User: The target is the periplasmic repressor CpxP from Planctomycetia, and the binder is a 67-residue minibinder. Where do they meet?

Target: MTTLSKTFVAFGLAAFLSVPVMAQPPGGRGMGMGGGGLSMLLSNKSVQEELKLTEDQAEKAKDLAAKTREKIEKATEGLEGPERGAKMREMAKELDDDAKAAMKDVLKPEQIKRLHQIQHQVQGYMAFTNEEVQKKLELTDAQKDEIKQIGEESREKMREIFQEAQGDREAMMTKMREFRKETLAKVEAKLTDAQKSTWKEMTGEPFEIKMEGRGGR

Starting binder: SEEEFRRLVREIDKLLDEIYFKFDSAEAAIQYGIFSRYFQDFKESEDIELLRLFIKFLKFFIEALEQ

In silico complex, binder last:
């Protein structure tokens, strides 16, 4: 029981982190990951190892994450569910802009570039609904419509996966991972060769985030 | 119905709130961001049954974190 339970939880959380969709501001725009996006991503140990942070940089990254959390807690003090959620979504862009500004004083340009590459990988197919990504890729209106349609079709697949969450956690996690890969591949197929090259530059080498917050409890 | 929709949205906001504030970790915050993105998309679709399934999923997820 104990050994199997620990293994299942660790596997499940890692699978979700490897097939993620970032939160976006109201109206479908945004660079933010809700809940302090970039600063939280930077505070993950596997991400810090990938960026080759020094001990000093890692400590400052943790301080940044703590400041972000404190700002959220202060801004949402006294708010309940829907109101708190709305406020956090409202803050998402500001929090990421603050993190970007702070990172310029802490990280080297190549580390910042890699972090944004990881952010785009974390966003996956949903990155293509982000206005800044759409502008960098120079998506046509026709391509935006095709991507929107792919997103609508993907809702039905997610419905099927959620139905399975009631019975088999491992199967559900595997299906979510495959779903994200397949949906991203469908979106990428709508891109020109030039756009694919730009997207490859925006995402860099594949990276899988590891679950470090669950270790040691 | 409009009342049902609002009730489901309120419940999902509560569950997301629990993920972010109860578990207090970078990983939980990243998960919150991911699930919030799904939530906004599902809310825009106004698909009542999808919202109900999402609630079951979030409760399942929270139970897994509590182990």
């Amino acid at each position: 029981m104990t050994t199997l339970s620990k293994t299942f939880v660790a596997f499940g959380l890692a699978a979700f982190l490897s097939v993620p969709v970032m939160a976006q501001p109201p109206g479908g725009r945004g660079m933010g990951m809700g809940g302090g996006g970039l600063s939280m991503l930077l505070s993950n140990k596997s991400v810090q190892e990938e960026l080759k942070l020094t001990e000093d940089q890692a400590e400052k990254a943790k301080d940044l994450a703590a400041k972000t959390r404190e700002k959220i807690e202060k801004a949402t003090e006294g708010l309940e569910g829907p109101e708190r959620g709305a406020k956090m979504r409202e803050m998402a862009k500001e929090l990421d802009d603050d993190a970007k500004a702070a990172m310029k004083d802490v990280l080297k340009p190549e580390q910042i570039k890699r972090l944004h590459q990881i952010q785009h990988q974390v966003q996956g197919y949903m990155a293509f609904t982000n206005e800044e990504v759409q502008k960098k890729l120079e998506l046509t209106d026709a391509q935006k419509d095709e991507i929107k349609q792919i997103g609508e079709e993907s809702r039905e697949k997610m419905r099927e996966i959620f139905q399975e969450a009631q019975g088999d956690r491992e199967a559900m996690m595997t299906k979510m991972r495959e779903f994200r890969k397949e949906t991203l591949a469908k979106v990428e197929a709508k891109l020109t060769d030039a756009q694919k090259s730009t997207w490859k530059e925006m995402t860099g080498e594949p990276f899988e985030i590891k679950m470090e917050g669950r270790g040691g409890r | 119905s409009e009342e049902e929709f609002r009730r489901l949205v309120r419940e999902i906001d509560k569950l997301l709130d629990e993920i972010y504030f109860k578990f207090d970790s970078a990983e939980a915050a990243i998960q919150y961001g991911i699930f919030s993105r799904y939530f906004q998309d599902f809310k825009e679709s106004e698909d009542i049954e999808l919202l109900r399934l999402f609630i079951k999923f979030l409760k399942f997820f929270i139970e897994a974190l509590e182990q």

Model: The site is largely helical. Binder helix 1 lies against target Ile72, Arg84 and Met88, helix 2 reaches from Met40 to Arg155, and helix 3 covers Phe162 and Met172. All structures and binding effects here are computed, not measured.

User: Is this binder improved by A29F and F60Y?

Model: It appears so in the predictions. In helix 2, Phe29 keeps alanine's contact with target Met40 and adds Gly36, Gly37 and Ile72. In helix 3, Tyr60 still lies against target Arg169 and Met172, and its hydroxyl allows hydrogen bonds to the backbone of Gly167 and Asp168. Either mutation could explain the gain. This becomes the parent, the design that further trials build on.

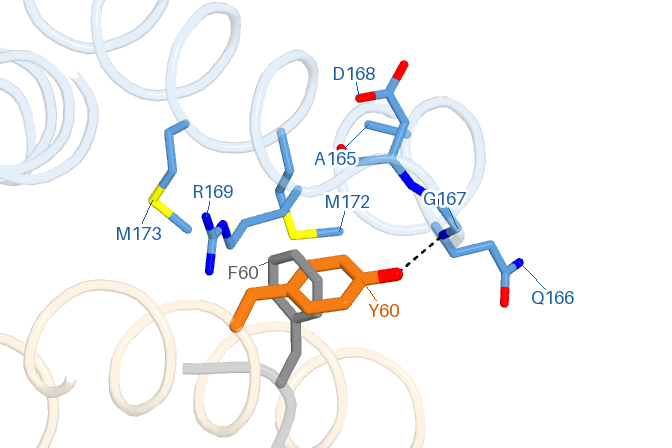
F60Y, with the old side chain gray, the new one orange, and target residues including Gly167, Asp168 and Met172 blue. Each close-up shows one of several predicted models, with close polar atoms joined by dashes; the text counts only contacts that most of the models share.

User: Do K22E, D47E, L53F and L65Y cost us anything?

Model: Yes, predicted binding falls sharply. Binder Glu22 grazes target Arg214, Glu47 keeps the salt bridge to target Arg159, and Tyr65 settles against target Met211. Phe53 adds target Gln166, which loses its hydrogen bond to binder Lys56. These modest changes don't explain so large a drop.

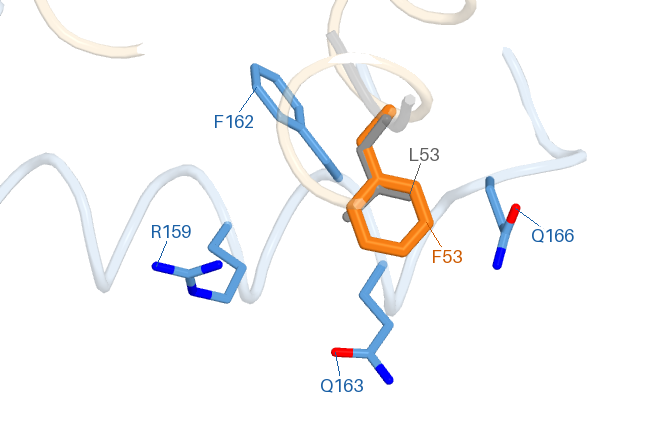
L53F beside target Phe162, Gln163 and Gln166.

User: How does the variant with F23S, Y38F, D47Q and E49Y fare against the parent?

Model: Far worse, with no reliable placement predicted. In the parent, Phe23 and Glu49 hardly reach the target, Tyr38 touches target Val19 and Met158, and Asp47 pairs with target Arg159. Removing the Tyr38 hydroxyl or Asp47 charge may matter, but neither is isolated.

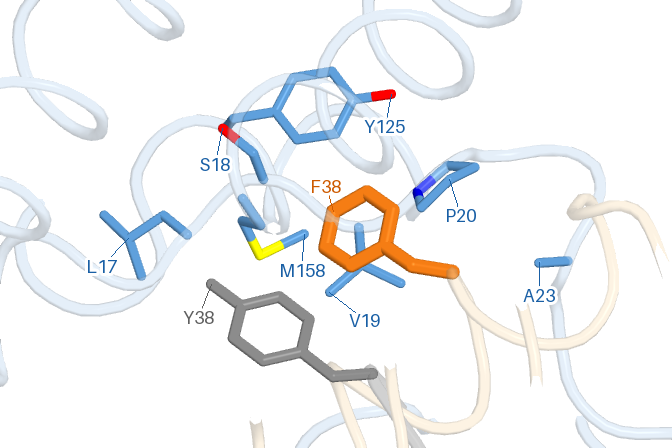
Y38F, laid onto the parent's pose, near target Val19 and Met158.

User: Tell me whether D17N, F29D, Q31E and A64E affect binding.

Model: They seem to: predicted binding improves, and the binder shifts. Asn17 trades a salt bridge with target Arg84 for a hydrogen bond to the Gly81 backbone. Asp29 gives up the ring's broader packing, but keeps target Met40 and bonds to the Gly37 backbone. Glu31 leaves target Leu13 and Phe16 for a salt bridge with Arg180, and Glu64 gains target Met173. Pairing an acid with that arginine plausibly helps, though credit can't be divided. All four enter the new parent.

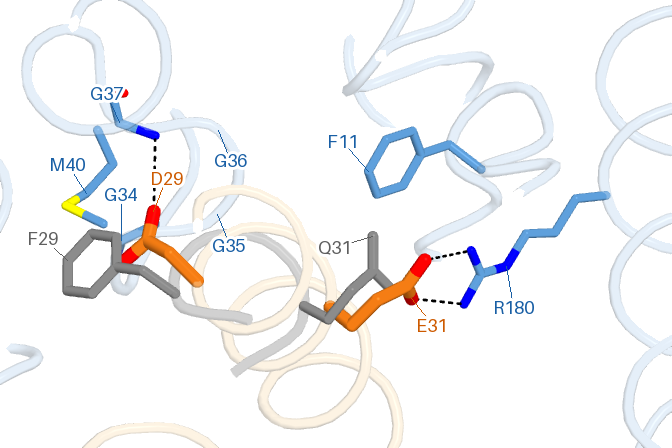
F29D and Q31E with target Gly37, Met40 and Arg180.

User: Is the binder improved by D24N and I34Y?

Model: It appears not; predicted binding worsens. Tyr34 keeps isoleucine's contacts with target Met126 and Arg180 and adds hydrogen bonds to the Val122 and Gln123 backbone. However, neutral Asn24 loses the loop's salt bridge to target Arg69, and binder Lys56 lets go of target Gln166. Those losses may outweigh the new bonds.

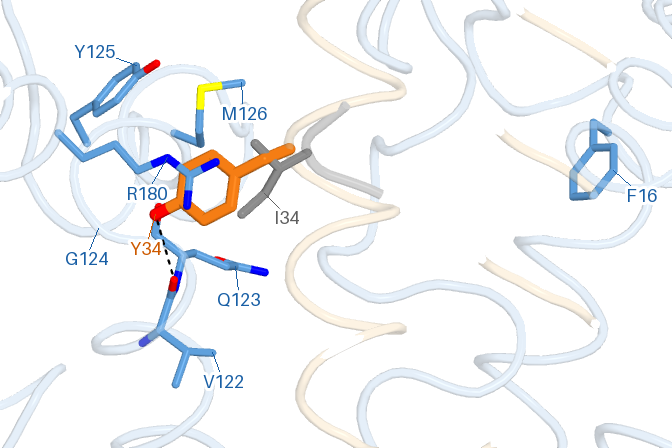
I34Y among target Val122, Gln123, Met126 and Arg180.

User: Is there a cost to E31L, S36P, L50V and E63D?

Model: Yes, a large predicted one, and no dependable complex emerges. Leu31 cannot form the salt bridge to target Arg180, while Val50 and Asp63 shorten side chains that meet target Phe162 and Arg169, respectively. Ser36 has no stable contact, but proline there could disrupt helix 2.

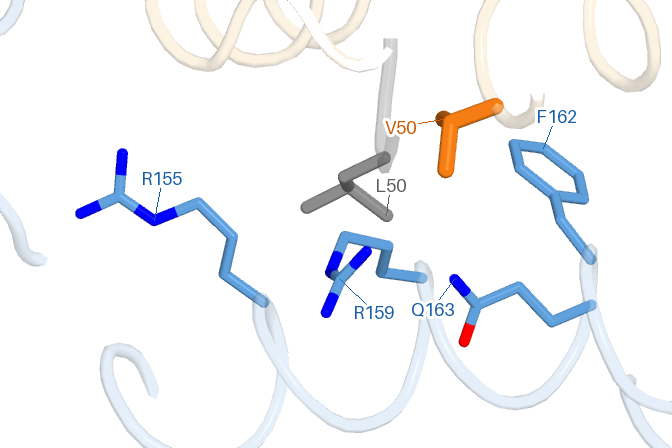
L50V near target Arg155, Arg159 and Phe162.

User: Briefly, how does F21D with G33K compare with the parent?

Model: It fares about equally in the predictions. Asp21 replaces the ring's packing against target Ile72, Arg84 and Met88 with a salt bridge to Arg84. Lys33 rests on target Gly32 and Met33, where glycine makes little contact. Gains and losses may cancel, and the parent stays.

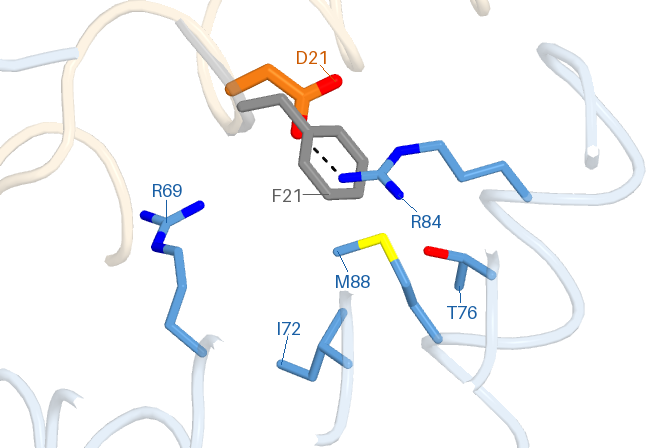
F21D facing target Ile72, Arg84 and Met88.

User: Tell me whether D13S and E31V affect binding.

Model: They seem to: modelled binding weakens. Ser13 touches target Gly81 and Pro82, as aspartate does. Val31 meets target Phe16 instead of pairing with Arg180, so that lost salt bridge is the likelier cause, although binder Ile30 and Glu64 also lose contacts.

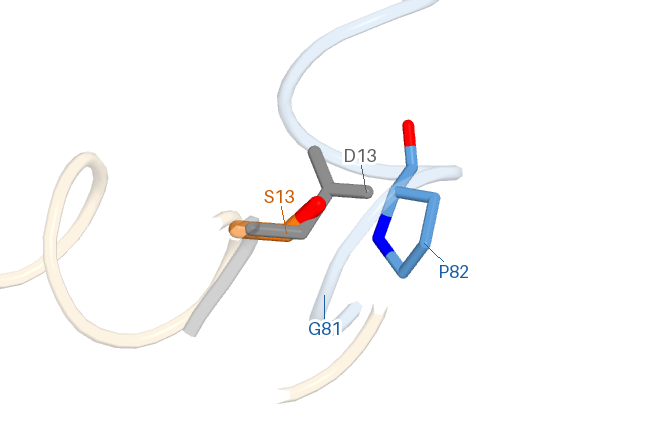
D13S beside target Gly81 and Pro82.

User: Do Y20L and E31P improve the binder?

Model: It appears not; predicted binding is far worse. Neither new residue holds a contact, so Tyr20's packing against target Ile72 and Met88 disappears along with the Arg180 salt bridge. The binder shifts, and its Phe21 loses its packing too. Proline may also distort helix 2.

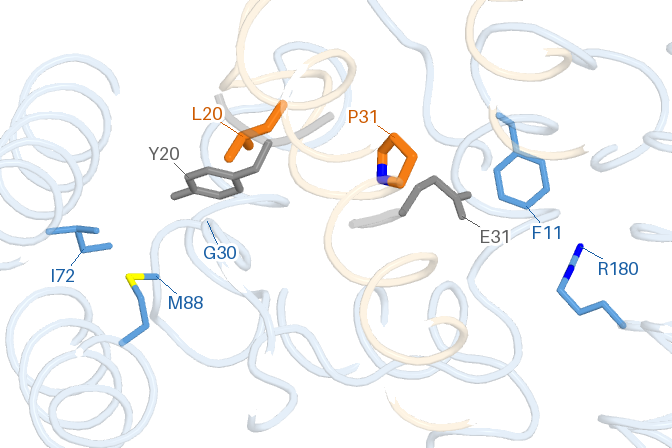
Y20L and E31P with target Ile72, Met88 and Arg180.

User: Do G33L and R37L cost us anything?

Model: Yes, some predicted binding is lost. Leu33 gains target Gly37, Met40 and Leu41, while Leu37 keeps target Met126 and swaps Met31 for Met33. But the binder moves, its Ile30 leaves target Leu41 and Val122, and its Glu31 parts from target Arg180. Leucine at 33 may displace its neighbours in a way flexible lysine doesn't.

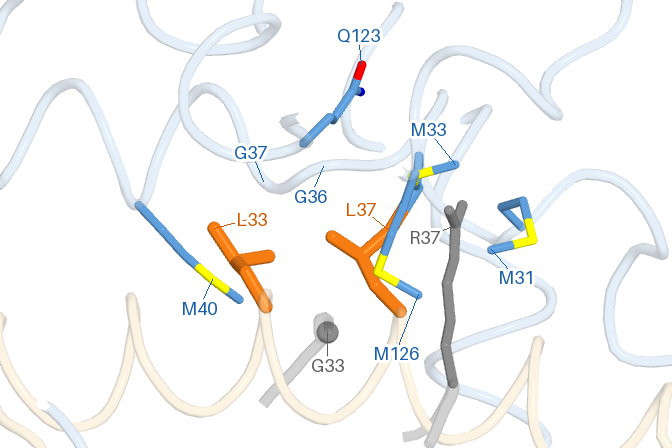
G33L and R37L near target Met33, Met40 and Met126.

User: How does the variant with F21D, D29Y, I34F and R37G fare?

Model: It is predicted to fare far worse than the parent. Asp21 again exchanges packing for a salt bridge to target Arg84, Tyr29 loses the hydrogen bond to target Gly37, and binder Gly37 gives up arginine's packing against target Met31 and Met126. Phe34 adds target Tyr125, and the binder shifts. Several losses probably accumulate.

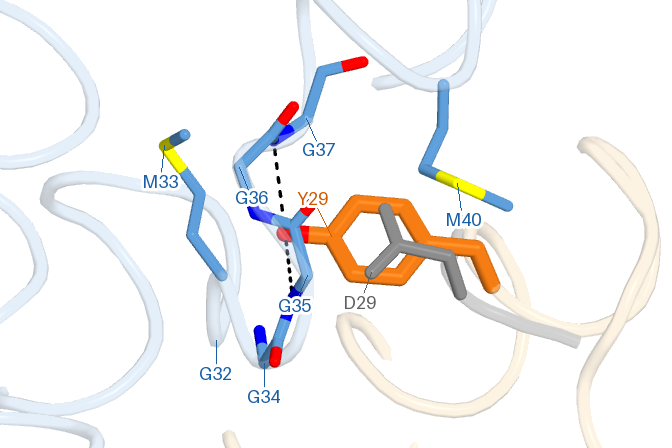
D29Y beside target Gly36, Gly37 and Met40.

User: Tell me whether D13N and F57Y affect binding.

Model: They don't appear to in the predictions, though the binder shifts. Asn13 keeps target Pro82, drops Gly81 and hydrogen-bonds to Arg89. Tyr57 preserves the ring's contacts with target Phe162, Met172, Met173 and Met176, and bonds to Arg180. The new bonds may only repay the cost of shedding water. Neither mutation is kept.

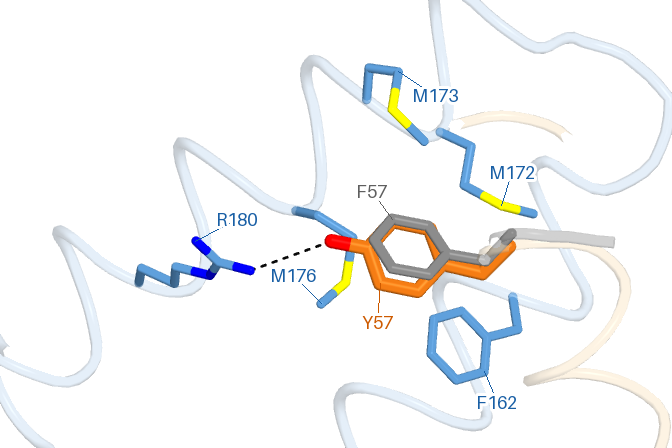
F57Y among target Phe162, Met172, Met176 and Arg180.

User: Is the binder improved by F23L, Q40Y, L50K and F57I?

Model: It appears not; the prediction is far worse, with no trustworthy placement. In the parent, Phe23 touches target Gly215 and Gly216, and Gln40 only brushes target Arg89. Lys50 would put positive charge beside target Arg155 and Arg159, while Ile57 removes a ring from the methionine-rich patch. Both are plausible causes.

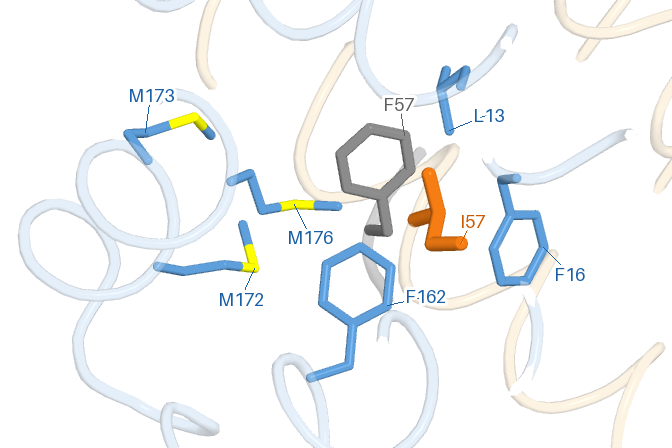
F57I near target Phe162, Met172, Met173 and Met176.

User: Do we lose anything with F21D, Y60I, E64H and L65I?

Model: Yes, computed binding weakens. Asp21 again trades packing for a salt bridge, His64 keeps target Met173 and adds Arg169, and position 65 stays peripheral. Ile60 retains target Arg169 and Met172 but has no hydroxyl for the Gly167 backbone. The binder shifts and its Lys56 loses target Gln166, suggesting a looser hold on that loop.

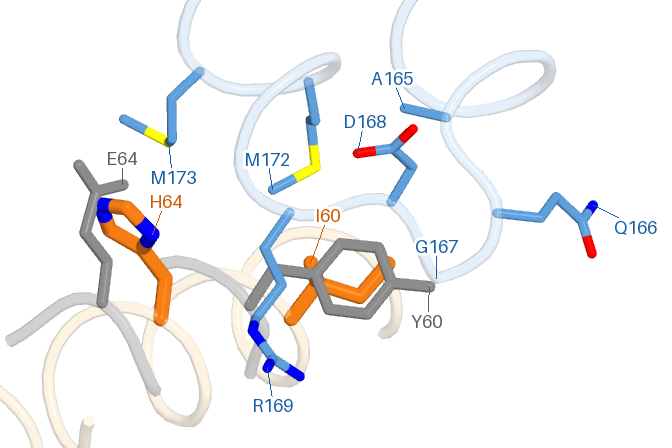
Y60I and E64H with target Gly167, Arg169 and Met173.

User: How does S25V with R37Y fare?

Model: About equally with the parent, by prediction. Val25, like serine, only skims target Met40. Tyr37 keeps target Met126 and exchanges Met31 for Arg29, suggesting that another large side chain can stand in for arginine. The parent is unchanged.

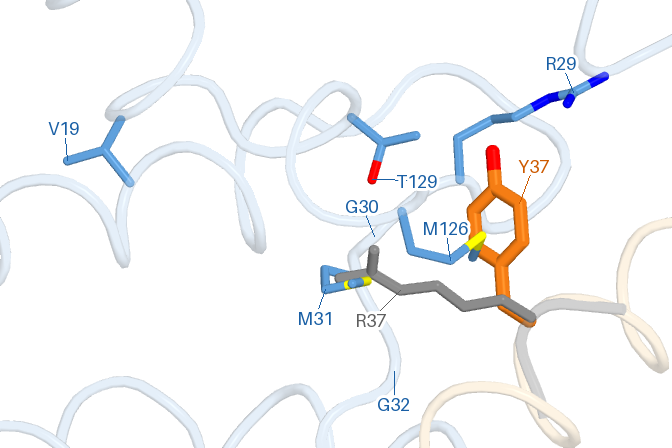
R37Y near target Arg29, Met31 and Met126.

User: Which design is best overall?

Model: The one from the fourth trial, predicted to bind far better than the start. It carries D17N, A29D, Q31E, F60Y and A64E.

Final binder: SEEEFRRLVREIDKLLNEIYFKFDSAEADIEYGIFSRYFQDFKESEDIELLRLFIKFLKYFIEELEQ

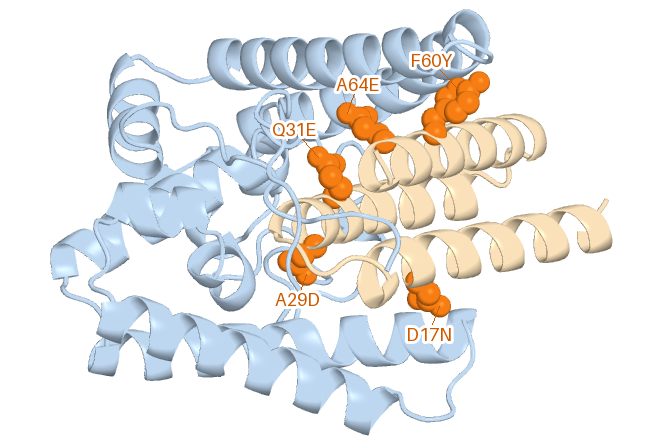
The final complex, with the target pale blue, the binder pale orange and side chains that differ from the start as orange spheres.

User: What does this target want from a binder?

Model: The predictions favor hydrophobic packing bordered by acids, though no trial isolates a single mutation. Binder Asp24, Glu31, Asp41 and Asp47 pair with target Arg69, Arg180, Arg155 and Arg159, respectively, and every variant that loses the Glu31 bridge does worse.

The binder's aromatic Tyr20 and Phe21 cover target Ile72 and Met88, with Phe21 seemingly replaceable. Its nonpolar Phe42, Leu50, Leu53, Phe54 and Phe57 surround target Phe162, while its Ile30 and Ile34 meet target Leu41 and Met126. Hydrogen bonds from binder Asp29, Lys56 and Tyr60 hold target loops at Gly37, Gln166 and Gly167.

The predictions argue against proline in helix 2, removing the charge at binder positions 24 or 31, lysine at 50, and losing the rings at 20, 57 or 60. Added contacts tend not to help when established ones are given up.